Design review of an antibody Fv against TonB

The target is the energy transducer TonB from an unclassified Chryseobacterium: MQKRITLFIGILINFIVFAQTPSGVWRSSVIIPEEIFQKFGFTEAQLKTDTEPQFPGGIHILRMTVADKIDLGNVKSSKDRLKTTLYFVIESDGKISDVISIGDNDDFNKEGERIIKSIKNIWTPAKLNGEPVRFIYALPLTMAFE

The starting Fv, with its heavy chain (HC) and light chain (LC) each numbered sequentially: VH: QVQLQESGAEVMKPGASVKISCKATGYTSKPYTMEWVKQRPGHGLEWIGEIFPKKGFIYYNEKFKGKATFTADTSSNTAYMQLSSLTSEDSAVYYCARIDRSGEYWGQGTTLTVSS VL: DIELTQSPATLSVTPGDSVSLSCRASQSVGKELHWYQQKSHESPRLLIKYANQLVSGIPSRFSGSGSGTDFTLSINSVETEDFGMYFCQQRYDQLFTFGGGTKLEIK

Predicted starting complex, target first:
Amino acid sequence: MQKRITLFIGILINFIVFAQTPSGVWRSSVIIPEEIFQKFGFTEAQLKTDTEPQFPGGIHILRMTVADKIDLGNVKSSKDRLKTTLYFVIESDGKISDVISIGDNDDFNKEGERIIKSIKNIWTPAKLNGEPVRFIYALPLTMAFE
Amino acid sequence: QVQLQESGAEVMKPGASVKISCKATGYTSKPYTMEWVKQRPGHGLEWIGEIFPKKGFIYYNEKFKGKATFTADTSSNTAYMQLSSLTSEDSAVYYCARIDRSGEYWGQGTTLTVSS
Amino acid sequence: DIELTQSPATLSVTPGDSVSLSCRASQSVGKELHWYQQKSHESPRLLIKYANQLVSGIPSRFSGSGSGTDFTLSINSVETEDFGMYFCQQRYDQLFTFGGGTKLEIK
């Protein structure tokens, strides 16, 4: 019994470390990294809501808004394809409070963050048991040059 | 008023690649997206992804990453989708759809047959 | 992925009948549910956007209702031109998905 408990503790520790390594809450097709949870002060449990935030008109309008607002003059790259993921907090009042990007081009990251900060539309917040709650939204961006 | 013309039907061998075009005519440089949709008999409709041609923004359905590649030539109002490493699972009708402020417009579809 | 389940798979009716087509989402999609019609050998055509907004140029006999997980497309007094496939699509998630479709056919 004691050796099985010790073995299970060791297995659980390894499993916990392994699970934390690829950890993140799947938001449709986007995984939220553990460092984003830490930087925003969230737990995974806080993202288990009844509804997710809604941009006015939906994700398609959000994507079009981002595409319209990008200033190509702010982004320099020798690559033919740029990627970033924008993580931002939708507060319980529907306002964006913070944004962090993870991507391999600093100019594209900064431009994506600038755009998100500039969007003043009020989101419909996430809800849990009928109450608005704050939520981490993840928006991947890929830009290809022709 | 916008009309989308897709390239003609293709018959391809397994392992080949194919590039389907979608040319817009009718009007104008309004901001728009071009979406791609796959339809197989008995499997309904699958969204492959979208491109915002003016700025080159792209979103892929994860299922189609590595299979589909979107490009666009804004000077000719033409969007492209390349399908690589073809298998019989890729045999389908492929639609392009343009979405702008005036509405949603669909191409006539491109039939792809992959057979040995 | 958000799955959309349409029912019934086939609905056989006489012109003049009123019908309702069901779409059920595996999780809430708010109002981000859209309805398409596809006639034989044609491209899909958008009928209803945002669950209940009739697209310009679509006949008023079409209407949509619902929110969250349960959605309905209604056709009051089906006309012969209405026969074909009907698909729902969600745009709530960043990955857009379609339902399996309902075939509306003449009885």

All structures here, and all gains, losses and ties in binding, are computed rather than measured.

The first mutant carries LC p.Arg91Phe, in CDR-L3, and its predicted affinity for the target is maintained. The arginine only grazes target Ile59 and His60, whereas the phenylalanine rests against His60. Trading a positive charge for this aromatic contact brings no evident advantage, so the starting Fv remains the working design.

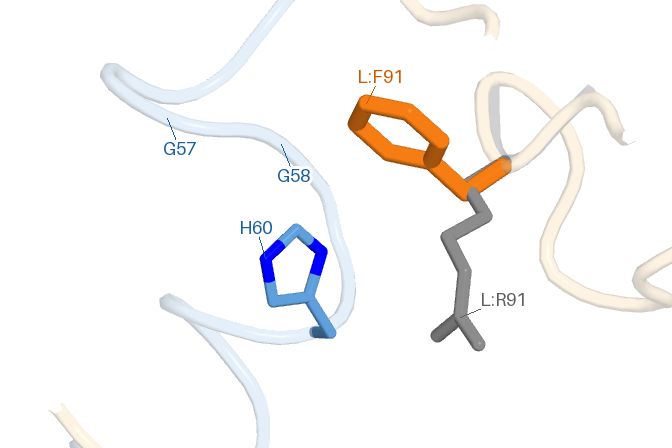
LC p.Arg91Phe beside target Gly57, Gly58 and His60, with the old side chain in gray, the new one in orange and target residues in blue. Dashes in these pictures mark polar contacts in a single prediction; the description keeps to bonds found in a majority of the models.

HC p.Tyr59Pro, in CDR-H2, seems to diminish predicted affinity. The tyrosine lies against target Arg63 and Pro140. Proline makes no lasting contact, and the Fv adopts a different pose. Besides removing the aromatic ring, proline may distort the backbone beside HC Ile58, which hydrogen bonds to the main chain of target Thr142. The tyrosine stays.

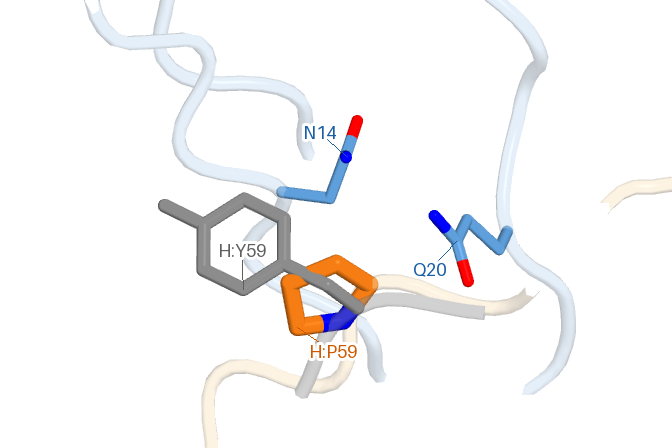
HC p.Tyr59Pro, with the two binders superimposed and target Asn14 and Gln20 drawn.

Given HC p.Phe52Pro, also in CDR-H2, the mutant is expected to fall far short of the working design in binding the target. The phenylalanine covers Arg63, Met64 and Ala67 on a target helix, where a broad nonpolar ring suits the hydrocarbon parts of the side chains. With proline, the Fv cannot be placed reliably on the target. Lost packing and a strained loop are both plausible causes, and the swap is dropped.

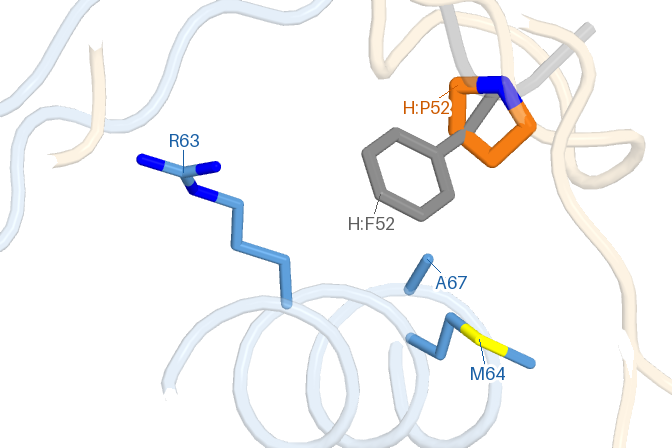
HC p.Phe52Pro with target Arg63, Met64 and Ala67.

For the LC p.Gln94Tyr mutant, in CDR-L3, predicted affinity falls relative to the working design. The glutamine touches target Ile59 and hydrogen bonds to the backbone of target Ala138, while its own backbone bonds to target Arg63. The mutant's pose is too uncertain to assign contacts. A rigid, bulky ring probably cannot reproduce the fit of the slender amide, and glutamine is retained.

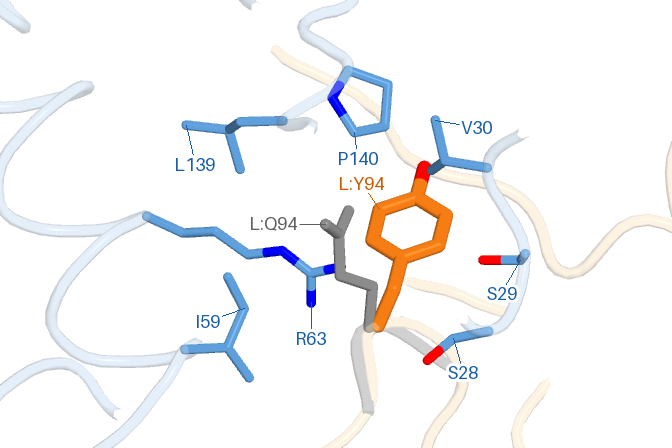
LC p.Gln94Tyr overlaid on the working design's pose, among target residues including Ser29, Ile59, Arg63 and Pro140.

I read the prediction for HC p.Ile99Gln, in CDR-H3, as a non-event for binding. Both side chains sit against target His60. Glutamine adds a hydrogen bond to it, and HC Thr33 gains one as well. The new bonds may only repay the cost of taking polar groups out of water. The working design keeps its isoleucine.

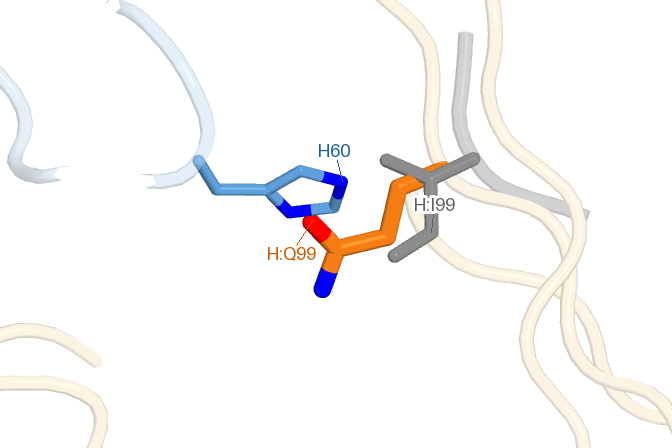
HC p.Ile99Gln beside target His60.

It seems that HC p.Ile58Val, placed in CDR-H2 of the working design, is favorable to modelled binding. Valine preserves the main-chain hydrogen bond with target Thr142 and now also nestles against that strand residue. Nearby, HC Phe52 gains contact with target Asp68, while HC Lys55 loses its packing against target Ile70 and HC Phe57 loses target Val66. Valine is shorter but shares isoleucine's preference for an extended backbone, so it may let the loop settle more comfortably. The swap is carried forward.

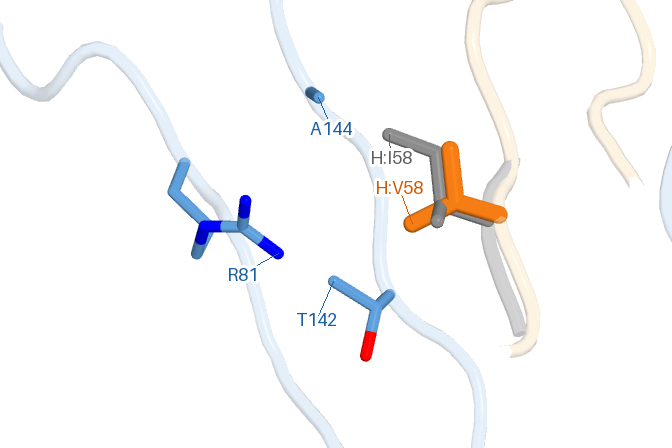
HC p.Ile58Val with target Arg81, Thr142 and Ala144.

The HC p.Tyr59Glu mutant's predicted affinity for the target decreases sharply. Like tyrosine, glutamate lies against target Arg63, and it adds a salt bridge to it; HC Thr33 also gains a hydrogen bond to target His60. These contacts do not explain the loss. One possibility is that a second acid is costly where HC Glu50 already pairs with that arginine. Together with the proline result, this suggests that the tyrosine ring matters, and it stays.

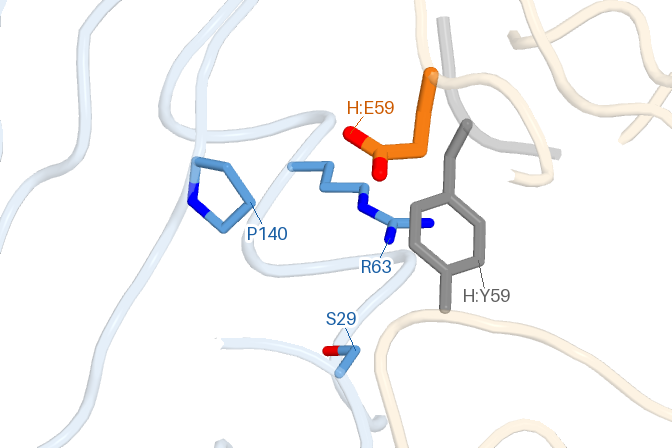
HC p.Tyr59Glu with target Ser29, Arg63 and Pro140.

HC p.Phe57Arg, in CDR-H2, seems to diminish computed affinity greatly. The phenylalanine occupies a hydrophobic patch formed by target Ala67, Ile70, Phe108 and Met143. With arginine, no dependable arrangement of the complex emerges. The likely reason is that these nonpolar side chains cannot compensate a buried charge for the water it gives up. The swap is discarded.

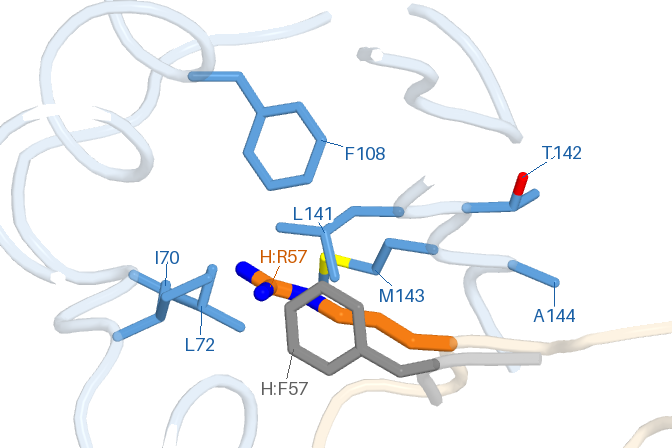
HC p.Phe57Arg overlaid on the working design's pose, among target residues including Ile70, Leu72, Phe108 and Met143.

Given HC p.Arg101Tyr, in CDR-H3, the mutant is expected to surpass the working design in binding the target. The arginine has no consistent partner on the target. Tyrosine lies against target Ile61 and Met64 and hydrogen bonds to Thr65, and HC Phe52 also picks up contact with Met64. A ring tipped with a hydroxyl appears well matched to this helical surface, where two nonpolar side chains adjoin a polar one. This swap joins HC Val58 in the working design.

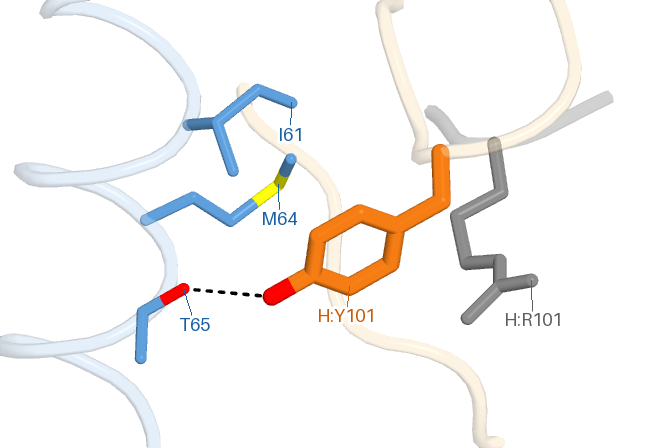
HC p.Arg101Tyr with target Ile61, Met64 and Thr65.

For the LC p.Arg91Thr mutant, predicted affinity falls steeply relative to the working design. Arginine brushes target Ile59 and His60, threonine brushes only Ile59, and LC Glu32 loses its hydrogen bond to the backbone of target Gly58. These changes look small for so large an effect. Since phenylalanine is tolerated here in the starting Fv, the position may need bulk more than charge, perhaps to support the neighboring loops. Arginine is kept.

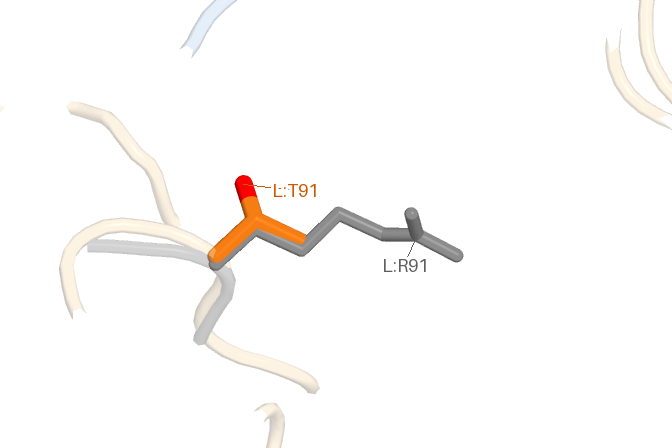
LC p.Arg91Thr, with the two binders superimposed and no target residue near enough to draw.

As I read the prediction, LC p.Glu32Tyr, in CDR-L1, is a gain for binding. Glutamate offers a hydrogen bond to the backbone of target Gly58, whereas tyrosine spreads over target Gln54, Gly57 and Gly58. The backbone of LC Tyr92 gains a hydrogen bond to target Gln54, and HC Thr71 loses contact with target Glu146. Glycines leave the main chain of this target loop exposed, which probably makes a good seat for a flat ring. The working design takes up the swap.

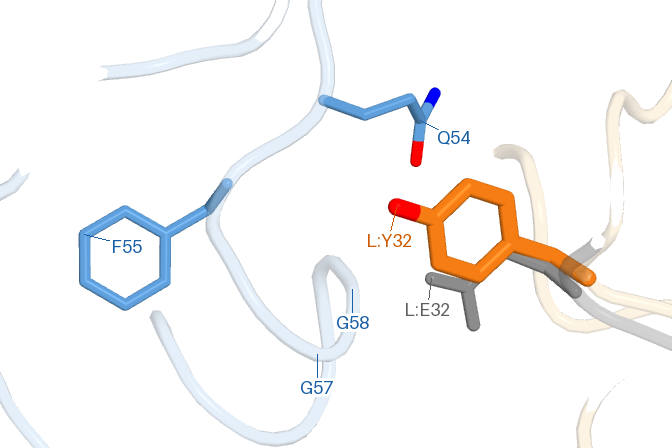
LC p.Glu32Tyr with target Gln54, Phe55, Gly57 and Gly58.

It seems that LC p.Tyr32Pro, at that same position, is unfavorable to modelled binding. Proline still touches target Gln54 but no longer reaches Gly57 or Gly58. The bond from LC Tyr92 to target Gln54 disappears, while HC Thr71 regains target Glu146. This supports the idea that covering the glycines is useful, though proline may also reshape CDR-L1. Tyrosine remains.

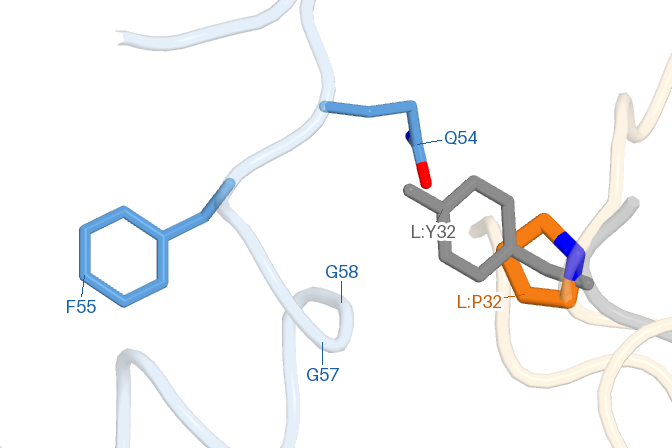
LC p.Tyr32Pro with target Gln54, Phe55, Gly57 and Gly58.

With HC p.Met34Ile, in CDR-H1, predicted affinity for the target is maintained. Neither residue engages the target consistently. This position usually faces the core of an antibody domain, where one hydrophobic side chain can often stand in for another. The working design keeps methionine.

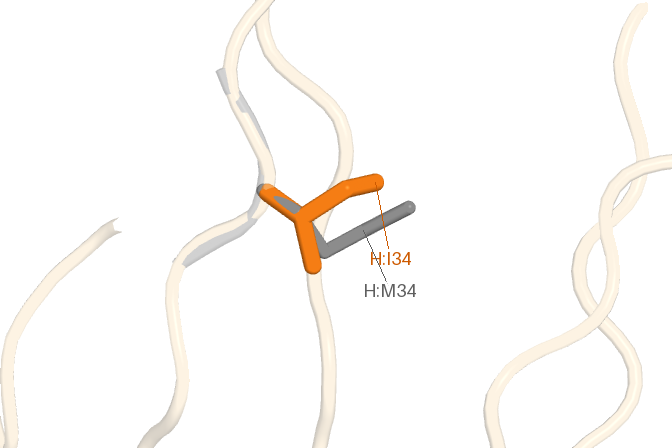
HC p.Met34Ile, with no target residue near enough to draw.

LC p.Asn52Thr, in CDR-L2, seems to leave predicted affinity intact. One small polar residue replaces another, and neither holds a contact with the target, which is consistent with the tie. The swap is not carried forward.

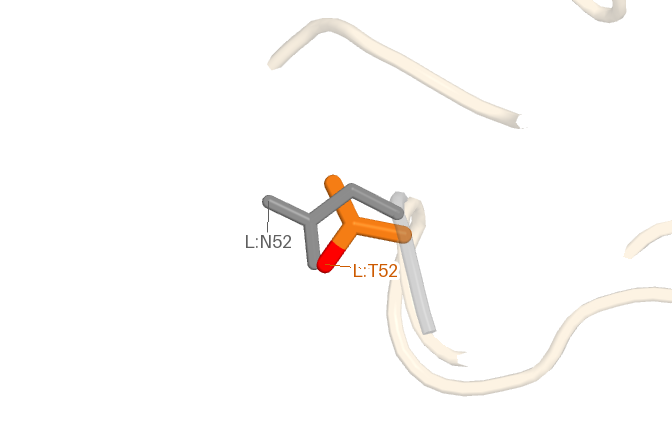
LC p.Asn52Thr, with no target residue close enough to show.

Given HC p.Lys54Tyr, in CDR-H2, the mutant is expected to fall short of the working design in binding the target. Lysine only skims target Asp68, but tyrosine finds no stable contact and the pose shifts. HC Phe52 trades target Asp68 for Arg63, and HC Lys55 regains packing against target Ile70. Meanwhile HC Thr33 loses target Met64 and HC Tyr101 loses target Ile61. A loose attraction between the lysine and the aspartate may help position the loop, and lysine is retained.

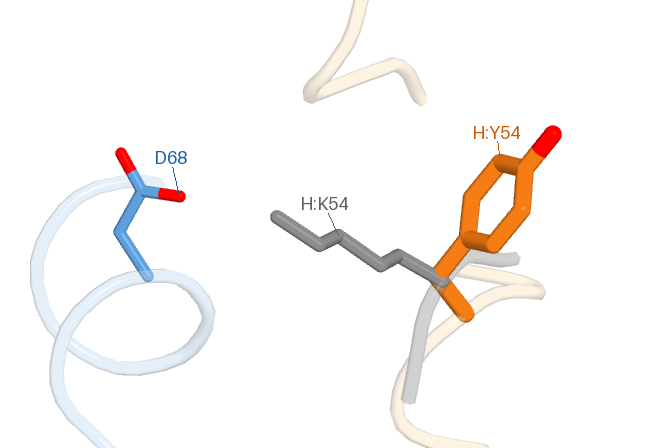
HC p.Lys54Tyr with target Asp68.

The best design overall combines HC p.Ile58Val, HC p.Arg101Tyr and LC p.Glu32Tyr. It is predicted to bind far better than the starting Fv, and its interface is modelled with confidence.

Its sequence is: VH: QVQLQESGAEVMKPGASVKISCKATGYTSKPYTMEWVKQRPGHGLEWIGEIFPKKGFVYYNEKFKGKATFTADTSSNTAYMQLSSLTSEDSAVYYCARIDYSGEYWGQGTTLTVSS VL: DIELTQSPATLSVTPGDSVSLSCRASQSVGKYLHWYQQKSHESPRLLIKYANQLVSGIPSRFSGSGSGTDFTLSINSVETEDFGMYFCQQRYDQLFTFGGGTKLEIK

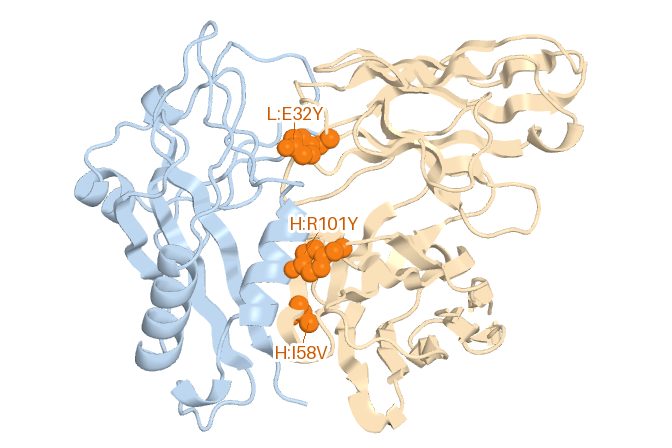
The whole final complex, with the target in pale blue, the Fv in pale orange and the side chains that differ from the start as orange spheres.

The predictions favor a binder anchored by CDR-H2 and its aromatic side chains: HC Phe52 on the target helix around Met64 and Ala67, HC Phe57 in the hydrophobic patch around target Phe108 and Met143, and HC Tyr59 against target Arg63. HC Gly56 and Val58 pair their backbones with target Ala144 and Thr142, with valine preferred to isoleucine. Tyrosine is also favored at HC 101, over target Ile61, Met64 and Thr65, and at LC 32, across the target's glycine-containing loop. LC 94 does better with glutamine than tyrosine, so aromatic bulk does not help everywhere. The salt bridge from HC Glu50 to target Arg63 and the hydrogen bonds from HC Lys55, LC Tyr50 and LC Tyr92 to the target backbone appear in both the starting and final models, though no swap tests them.

The predictions argue against replacing the rings at HC 52, HC 59 or LC 32 with proline, and against arginine at HC 57 or glutamate at HC 59, even though the latter forms a salt bridge. They also favor keeping a large side chain at LC 91 and lysine at HC 54, despite how little either touches the target. Added contacts with target His60 bring no clear benefit. In these models the target responds best to flat rings laid on its nonpolar patches and exposed backbone, with the existing anchors left in place.